What a nanobody needs to bind an Actinomycetes beta-hydroxyacyl-ACP dehydratase

The most distinctive residue at this site is a target glutamate, which sits on a beta strand and meets the backbone of the binder's CDR2 loop. The target is beta-hydroxyacyl-ACP dehydratase from Actinomycetes, and the binder is a 123-residue nanobody. All structures and effects on binding here are a prediction model's educated guesses, and none has been measured.

Target sequence: MTTTTTTTTSYDTPALLNLLPHRPPILMIDRLEVAEDGSSATGYKSIGIDEPCFQETEATGSKAYPHALIVESLGQAAAALWLHREAGSPEAAGTLYFAKAEGVTFLRDVFPGDELVHEIRFDRSIRGTAFMSGRTLLNGEQVTVVESIIAAAR

Starting nanobody: QVQLQESGGGLVQAGGSLRLSCTASGRSISLYYMGWFRQAPGKEREFVATVTGKLGNTDYADSVKGRFTISRDNAKNTVYLQMNSLKPEDTAVYYCAAASFGRIRSASDVDYWGQGTQVTVSS

Structure prediction before any mutation:
């Protein structure tokens, strides 16, 4: 039976490896769903106890996932959205970099076993520089908000 | 949930000024993107101005740049629209808008609307 077509573009891990330059253990998103019009994306990150950030501090057992890594993971989801939107563009062939995150607020800690959901919205692009907004949810509640994500290819 | 209530609308002569207020209840707006839209008779609701949460960055429709100023007072849970050098074409119902995520550029970005306040500019 044919169903109503609400179409998203799904990136599993192999697809993300083809889209992003990041590689494990530096790749920090597991999958991405991009809205049909490319205006937004949802990225997913399960926090594993075996990640490098926990091995240097393994004795504590209850260590929170570092705030900087939440922002990095969210930034990778934003980069993936931007590269998805630029697929097939000659101007997108340059070196991608995540230039800046501004207006960052951390609302609560997250821990191994948690599944982070990054929501990214594309705002605009000006001269090869993309402006986006993002937030990270845990169980439907905001844990991090990033008002401005700026990405560029150089 | 956020409830938004506009005030400050009224009748003003061309060239005059008016200040709209929008007070939120239910939740703090400190992390919300806030904005103003307007709807003239027979037209679609159009973007007027927006202000971000923590950074306080503003943006305006071209038709109001230089004349309108959006601001916020998080302690009072209130956003303002100062409207100067008013023109008859500014006549509309003005709506306060809030979004919990993402910049406000069009009506589809808005999560919560106020009930609106009438602004009428006589020539």
């Amino acid at each position: 039976m044919t169903t109503t077509t609400t179409t998203t573009t799904s990136y599993d891990t192999p697809a993300l490896l083809n889209l992003l330059p990041h590689r494990p253990p530096i790749l920090m998103i597991d999958r991405l769903e991009v809205a049909e019009d490319g205006s937004s994306a949802t990225g997913y990150k399960s926090i594993g106890i075996d990640e490098p950030c926990f091995q240097e501090t393994e004795a504590t057992g209850s260590k929170a996932y570092p705030h900087a890594l939440i922002v990095e993971s969210l930034g990778q989801a934003a980069a993936a959205l931007w590269l998805h939107r630029e697929a097939g563009s000659p101007e997108a062939a340059g070196t991608l970099y995540f230039a800046k995150a501004e207006g960052v607020t951390f609302l609560r800690d997250v821990f191994p076993g948690d599944e982070l959901v990054h929501e990214i919205r594309f705002d605009r692009s000006i001269r090869g520089t993309a402006f986006m907004s993002g937030r990270t949810l845990l169980n439907g509640e905001q844990v991090t908000v990033v008002e401005s994500i700026i990405a560029a290819a150089r | 949930q956020v409830q938004l209530q506009e005030s400050g609308g009224g009748l003003v002569q061309a060239g005059g000024s008016l200040r709209l207020s929008c007070t939120a209840s239910g939740r703090s707006i400190s992390l919300y993107y806030m904005g103003w839209f307007r709807q003239a008779p027979g037209k679609e609701r159009e973007f007027v101005a927006t202000v971000t949460g923590k950074l306080g960055n503003t943006d305006y429709a071209d038709s109001v740049k230089g004349r309108f100023t959006i601001s916020r007072d998080n302690a009072k849970n209130t956003v303002y629209l100062q409207m100067n050098s008013l023109k008859p074409e500014d006549t509309a119902v003005y709506y306060c808008a809030a979004a919990s995520f993402g910049r406000i550029r069009s009506a589809s970005d808005v999560d919560y609307w106020g009930q609106g306040t009438q602004v009428t500019v006589s020539s």

Numbering runs sequentially along each chain, with no antibody scheme. At the start, the backbones of binder G53, K54 and L55 hydrogen-bond to that glutamate, target E147. CDR1 reaches target T105 and L107, while in CDR3, F101 lies across neighbouring target strands and R103 forms a salt bridge with target D123. Each variant mutates the current lead, meaning the best binder so far, and is compared with it.

The first variant makes L31T in CDR1, where the leucine rests against target T105 and L107. With L31T, the binder is predicted to hold the target more firmly, and this becomes the current lead. The threonine keeps T105 and trades L107 for target V145. Elsewhere, binder R27 gains a salt bridge to target E141, and binder Y33 eases away from E147. The smaller, more polar side chain may let the loop settle differently against the strands.

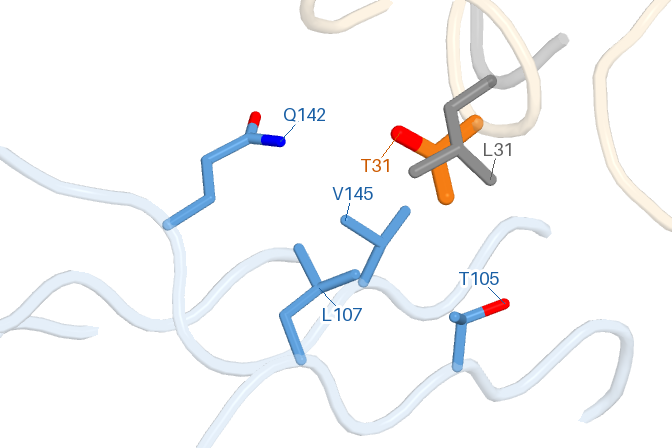
L31T beside target T105, L107, Q142 and V145, with the old side chain in gray, the new one in orange and target residues in blue. In every panel, a dashed line is a polar contact in that particular model; a bond that most other predictions lack is treated as absent in the text.

F101Y adds a hydroxyl to the CDR3 ring that covers target E119, I120, R121, S133, G134 and R135. With F101Y in place, the binder is predicted to underperform the current lead by a wide margin. The tyrosine keeps the backbone hydrogen bond to R121 but loses touch with I120 and S133. The hydroxyl may be awkward to accommodate where the ring lies close to the sheet.

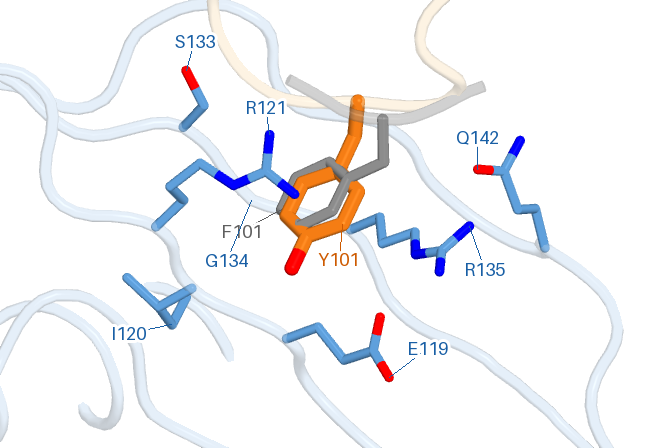
F101Y among target E119, I120, R121, S133, G134 and R135.

The next variant pairs T31G with L55W. Binder T31 touches target T105 and V145, while L55 lies against target E102, G103 and E147. The modelled interface after these mutations is much less stable. No reliable pose emerges, so there are no new contacts to read. Glycine could loosen CDR1 and tryptophan could crowd CDR2, but their effects cannot be separated.

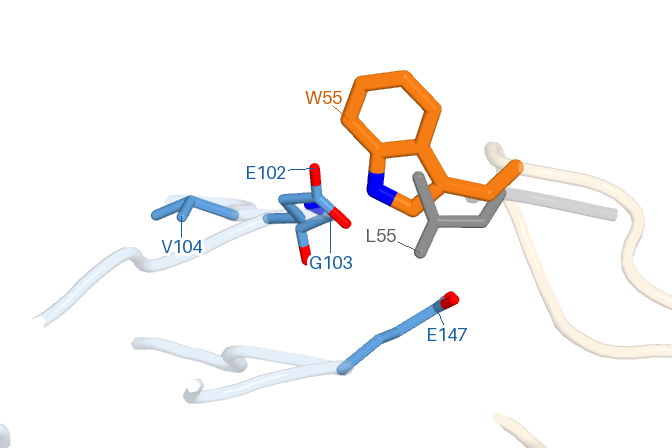
L55W laid onto the earlier design's pose, near target E102, G103, V104 and E147.

K54T shortens a CDR2 lysine that touches target G103 and hydrogen-bonds to the backbone of target V104. With K54T, the binder is expected to grip the target less firmly. The threonine keeps the backbone bond to E147 and adds a side-chain bond to it, but gives up G103 and V104. The lysine's reach seems to be worth more than another bond to the glutamate.

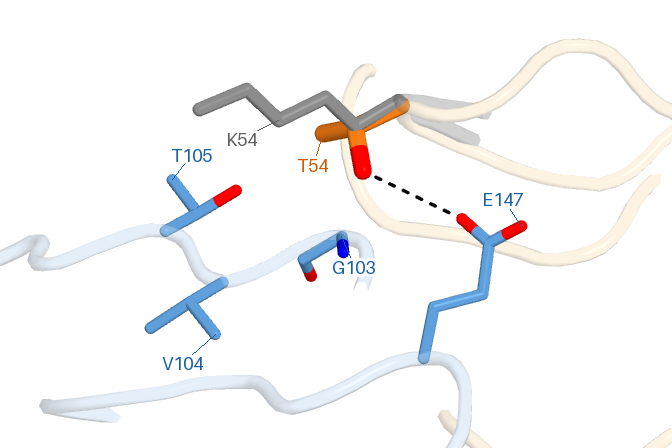
K54T beside target G103, V104, T105 and E147.

Y33Q in CDR1 comes together with S100H in CDR3. The tyrosine only grazes target S133 and E147, and the serine is similarly marginal at target R135 and Q142. With both in place, the binder outperforms the current lead in the prediction, so both are carried forward. H100 rests against R135 and hydrogen-bonds to it, while Q33 just brushes E147. The histidine's contacts could explain the gain, but so could removing a bulky, little-used tyrosine.

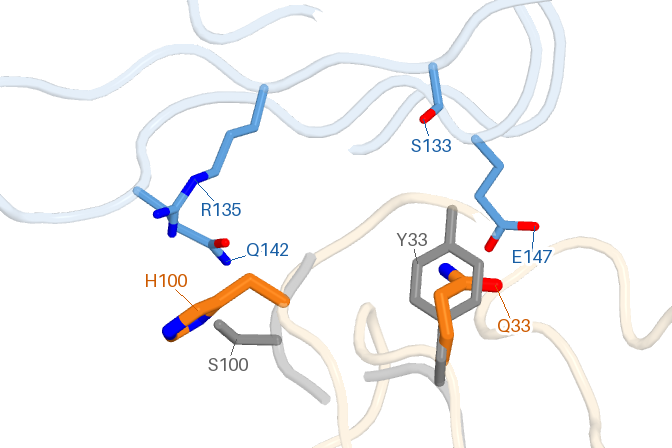
S100H and Y33Q with target S133, R135, Q142 and E147.

R27H replaces the CDR1 arginine that pairs with target E141. The modelled interface after R27H is plausibly as stable as before, and the current lead keeps its arginine. H27 finds no lasting partner, binder H100 loses its hydrogen bond to target R135, and binder R103 stops resting against target D123. The E141 salt bridge apparently adds little, as is common for charge pairs that compete with water.

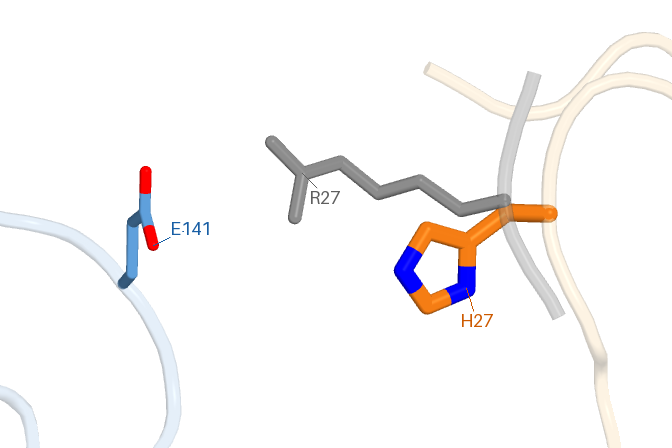
R27H near target E141.

G102P alters a CDR3 glycine whose backbone hydrogen-bonds to target S133. With G102P, the predicted hold on the target is far weaker. The proline touches S133 and E147, but it has no amide hydrogen to donate, and the bond is gone. Binder H100 also lets go of target R135, and F101 loses its backbone bond to target R121. The rigid ring probably distorts this whole stretch of the loop.

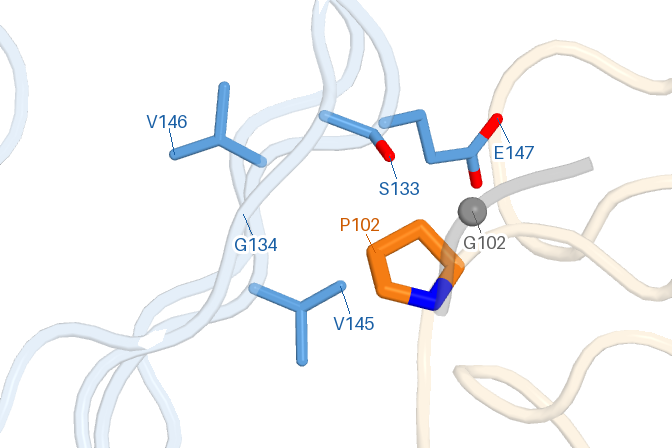
G102P against target S133, G134, V145, V146 and E147.

Another variant combines F101G and D111Q in CDR3. F101 spans the patch between target E119, R121 and R135, whereas D111 hardly reaches R121. With these mutations in place, the binder is predicted to fall far behind the current lead, and it cannot be placed on the target with confidence. Losing the ring is the likelier cause, although this variant does not isolate it.

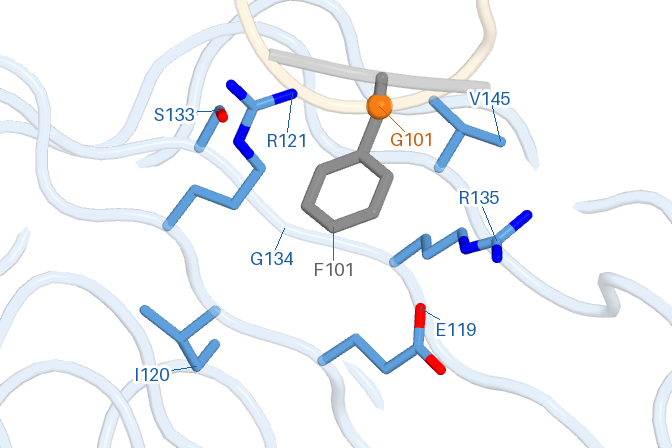
F101G with target E119, R121, S133, G134 and R135.

T52H and K54Y both fall in CDR2, where T52 hydrogen-bonds to target E147 and K54 contacts target G103, V104 and E147. The computed interface after this pair is far less stable, with no dependable bound arrangement. Two added rings may be more than the loop can fit around the glutamate.

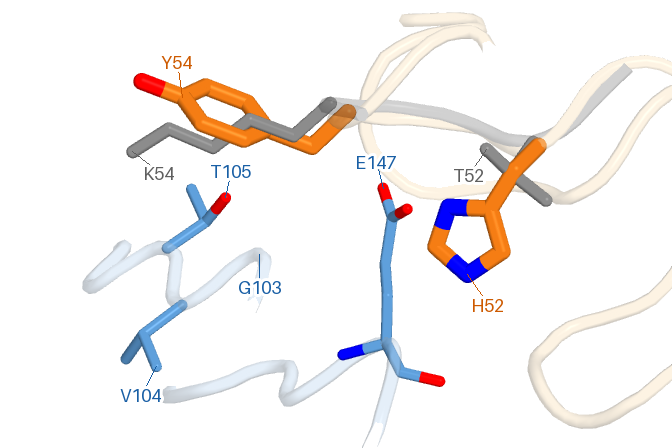
K54Y and T52H laid onto the earlier design's pose, beside target G103, V104, T105 and E147.

Q33V and H100Q change a glutamine that skims target E147 and a histidine that bonds to target R135. With these mutations, the binder is predicted to hold the target more firmly, and it becomes the current lead. V33 has no persistent target contact, and Q100 only brushes R135 and Q142, so the contacts do not explain the gain. Valine might help by supporting the nanobody's own strand, but neither mutation is tested alone. The histidine's bond to R135 is evidently dispensable.

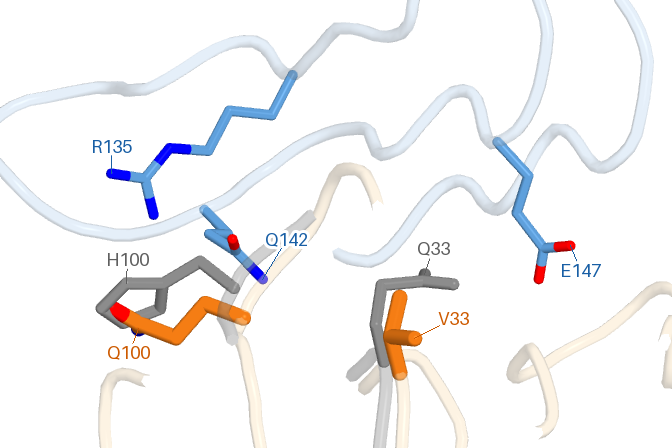
H100Q and Q33V with target R135, Q142 and E147.

G102Y puts a large ring on the CDR3 glycine, which now makes only glancing contact with target S133. With G102Y in place, the binder is expected to underperform the current lead badly. The tyrosine lies against target R121, D123 and S133, and binder D109 gains a salt bridge to R121. However, the backbone bonds from binder G53 to E147 and from F101 to R121 disappear, along with the salt bridge from binder R27. Making room for the ring seems to pull the loops out of position.

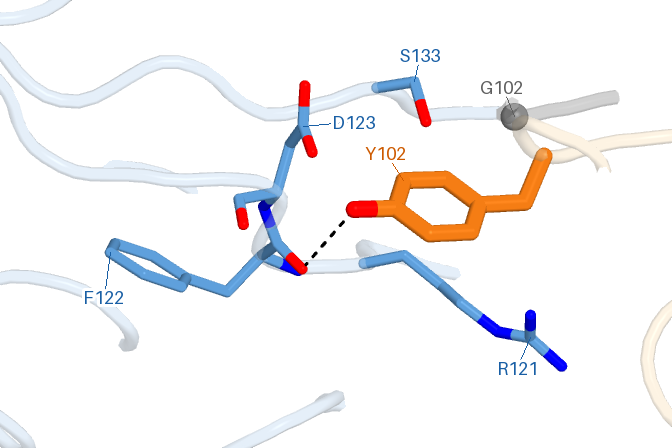
G102Y beside target R121, F122, D123 and S133.

G102Y then appears with R105Y, changing both the glycine beside target S133 and a CDR3 arginine that now forms a salt bridge with target D123. The predicted interface after these mutations is much less stable than the current lead's, and no trustworthy pose results. G102Y does severe harm alone, so the share due to R105Y is unknown.

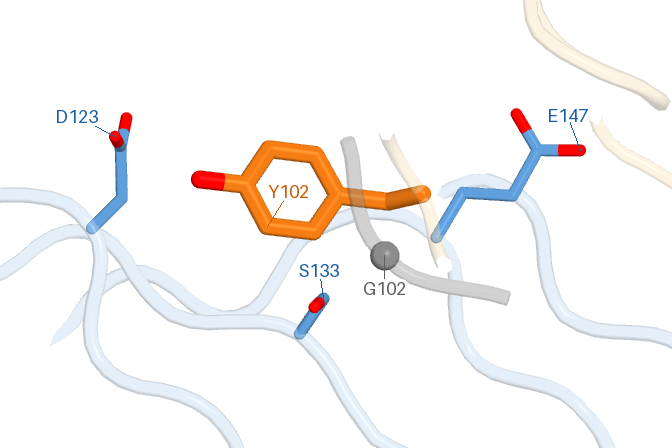
G102Y with target D123, S133 and E147.

K54L swaps the lysine that reaches target G103 and V104 for a branched hydrocarbon. With K54L, the binder holds the target less firmly in the model. Leucine preserves the G103 contact and the backbone bond to E147, but its side chain cannot hydrogen-bond to V104. This suggests that the lysine's amino tip matters, and its charge may also suit a site bordered by glutamates.

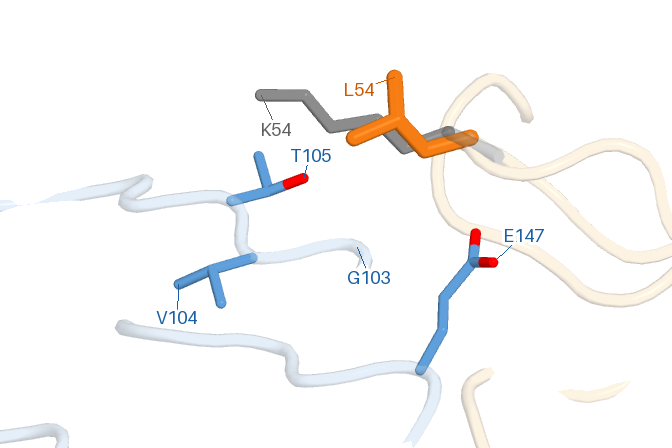
K54L beside target G103, V104, T105 and E147.

F101D and R105N replace the ring over target G134 and the arginine paired with target D123. With both in place, the binder is computed to trail the current lead by a long way, and its position on the target is uncertain. Aspartate offers little surface for packing and would bring negative charge near target E119, while asparagine cannot form a salt bridge. Either could contribute.

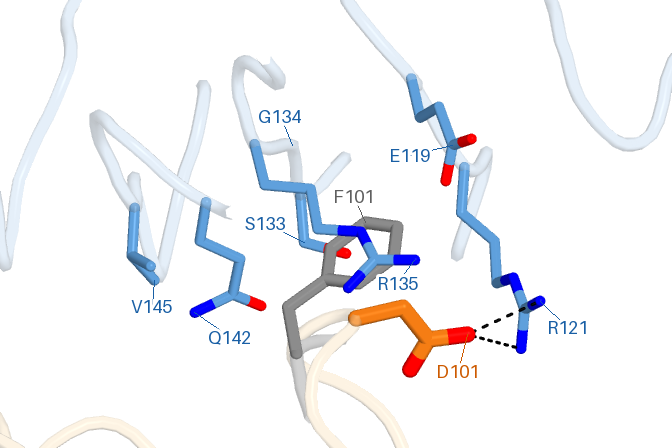
F101D among target E119, R121, S133, G134 and R135.

F101L and R105M put nonpolar side chains at the same positions, facing the target's G134 patch and D123. The modelled interface after this pair is far less stable. Leucine touches the same residues as phenylalanine and keeps the backbone bond to R121, but methionine has no steady partner. Binder G102 gains a backbone bond to target S133, while T52 and G53 in CDR2 lose their bonds to E147. The cost could come from the missing flat ring, the missing charge or both.

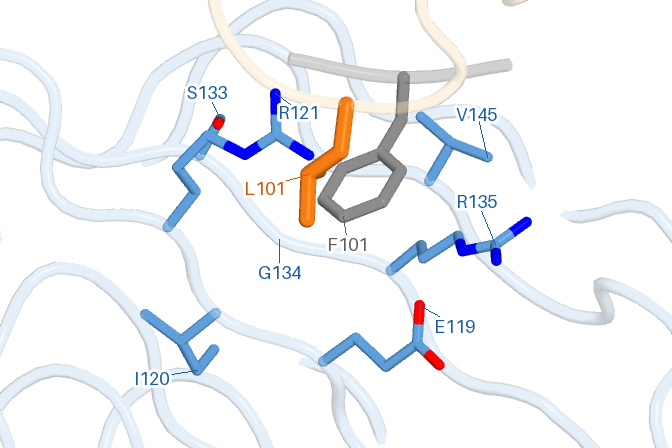
F101L among target E119, R121, S133, G134 and R135.

L55F and F101Y enlarge the leucine lying on target E102, G103 and E147 and the ring lying between target R121 and R135. With these mutations, the binder is predicted to hold on less firmly. Both positions keep their partners, Y101 adds a hydrogen bond to R121, and binder T52 presses against E147. Yet binder G53 loses its bond to E147 and K54 its bond to V104, which suggests that CDR2 is disturbed. The drop is smaller than for F101Y alone, but the lead has since changed, so L55F cannot be credited with softening it.

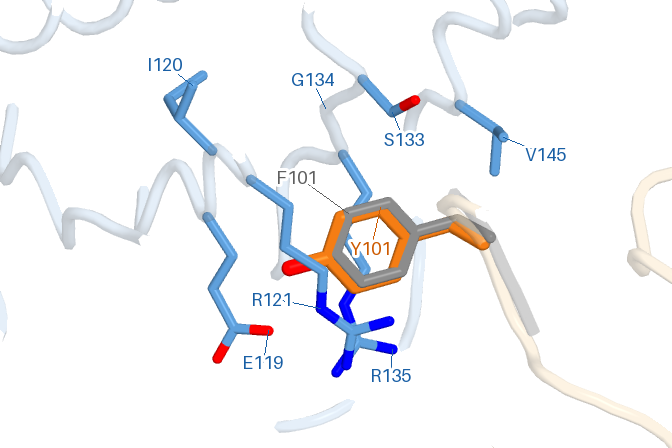
F101Y with target E119, R121, S133, G134 and R135.

K54Y, now on its own, replaces the lysine that touches target G103 and bonds to the V104 backbone. With K54Y in place, the binder is predicted to underperform the current lead. Tyrosine keeps G103 and the backbone bond to E147, and binder T52 gains packing against E147, but G53 loses its bond there and L55 leaves target E102. Like threonine and leucine, tyrosine fails to bond to V104, which is the likeliest common cause. The larger drop alongside T52H hints that the histidine adds harm, though that variant comes from an earlier lead.

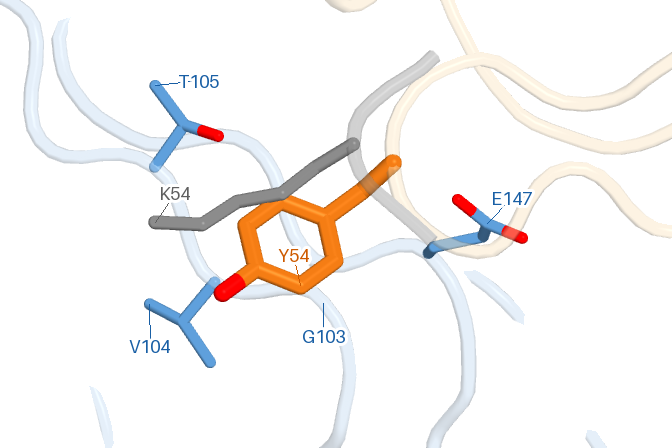
K54Y beside target G103, V104, T105 and E147.

The best design overall is the lead formed by Q33V and H100Q, which differs from the start by L31T, Y33V and S100Q. It is predicted to bind far better than the starting nanobody, and its interface is modelled with confidence.

Final nanobody: QVQLQESGGGLVQAGGSLRLSCTASGRSISTYVMGWFRQAPGKEREFVATVTGKLGNTDYADSVKGRFTISRDNAKNTVYLQMNSLKPEDTAVYYCAAAQFGRIRSASDVDYWGQGTQVTVSS

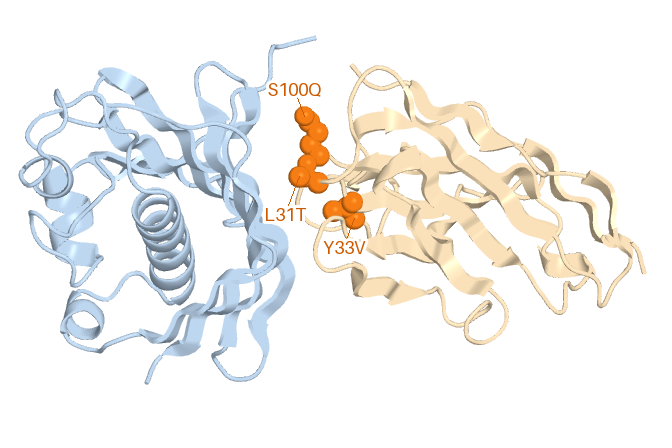
The final complex, with the target in pale blue, the binder in pale orange and the side chains changed by L31T, Y33V and S100Q as orange spheres.

The predictions favor a binder that keeps CDR2 fitted around target E147, with hydrogen bonds from T52 and from the backbones of G53, K54 and L55. Binder position 54 does best with lysine, whose long side chain can donate a hydrogen bond to the target's V104 backbone. Threonine at 52 and leucine at 55 are the safer choices, although larger residues there are only tried alongside other mutations.

In CDR3, the predictions favor a plain phenylalanine ring at 101, lying over target G134 between R121 and R135, followed by glycine at 102. In the final model, binder R103 bonds to the backbone of target E147 and R105 pairs with target D123. Both arginines are reasonable to keep, though neither is tested alone.

The predicted gains come from around these anchors, with threonine at binder position 31 and the combination of valine at 33 and glutamine at 100, while the R27 salt bridge looks optional. The changes to avoid are replacing K54 or F101, putting proline or a bulky ring at 102, and adding side-chain contacts at the expense of the backbone hydrogen bonds to target E147 and R121.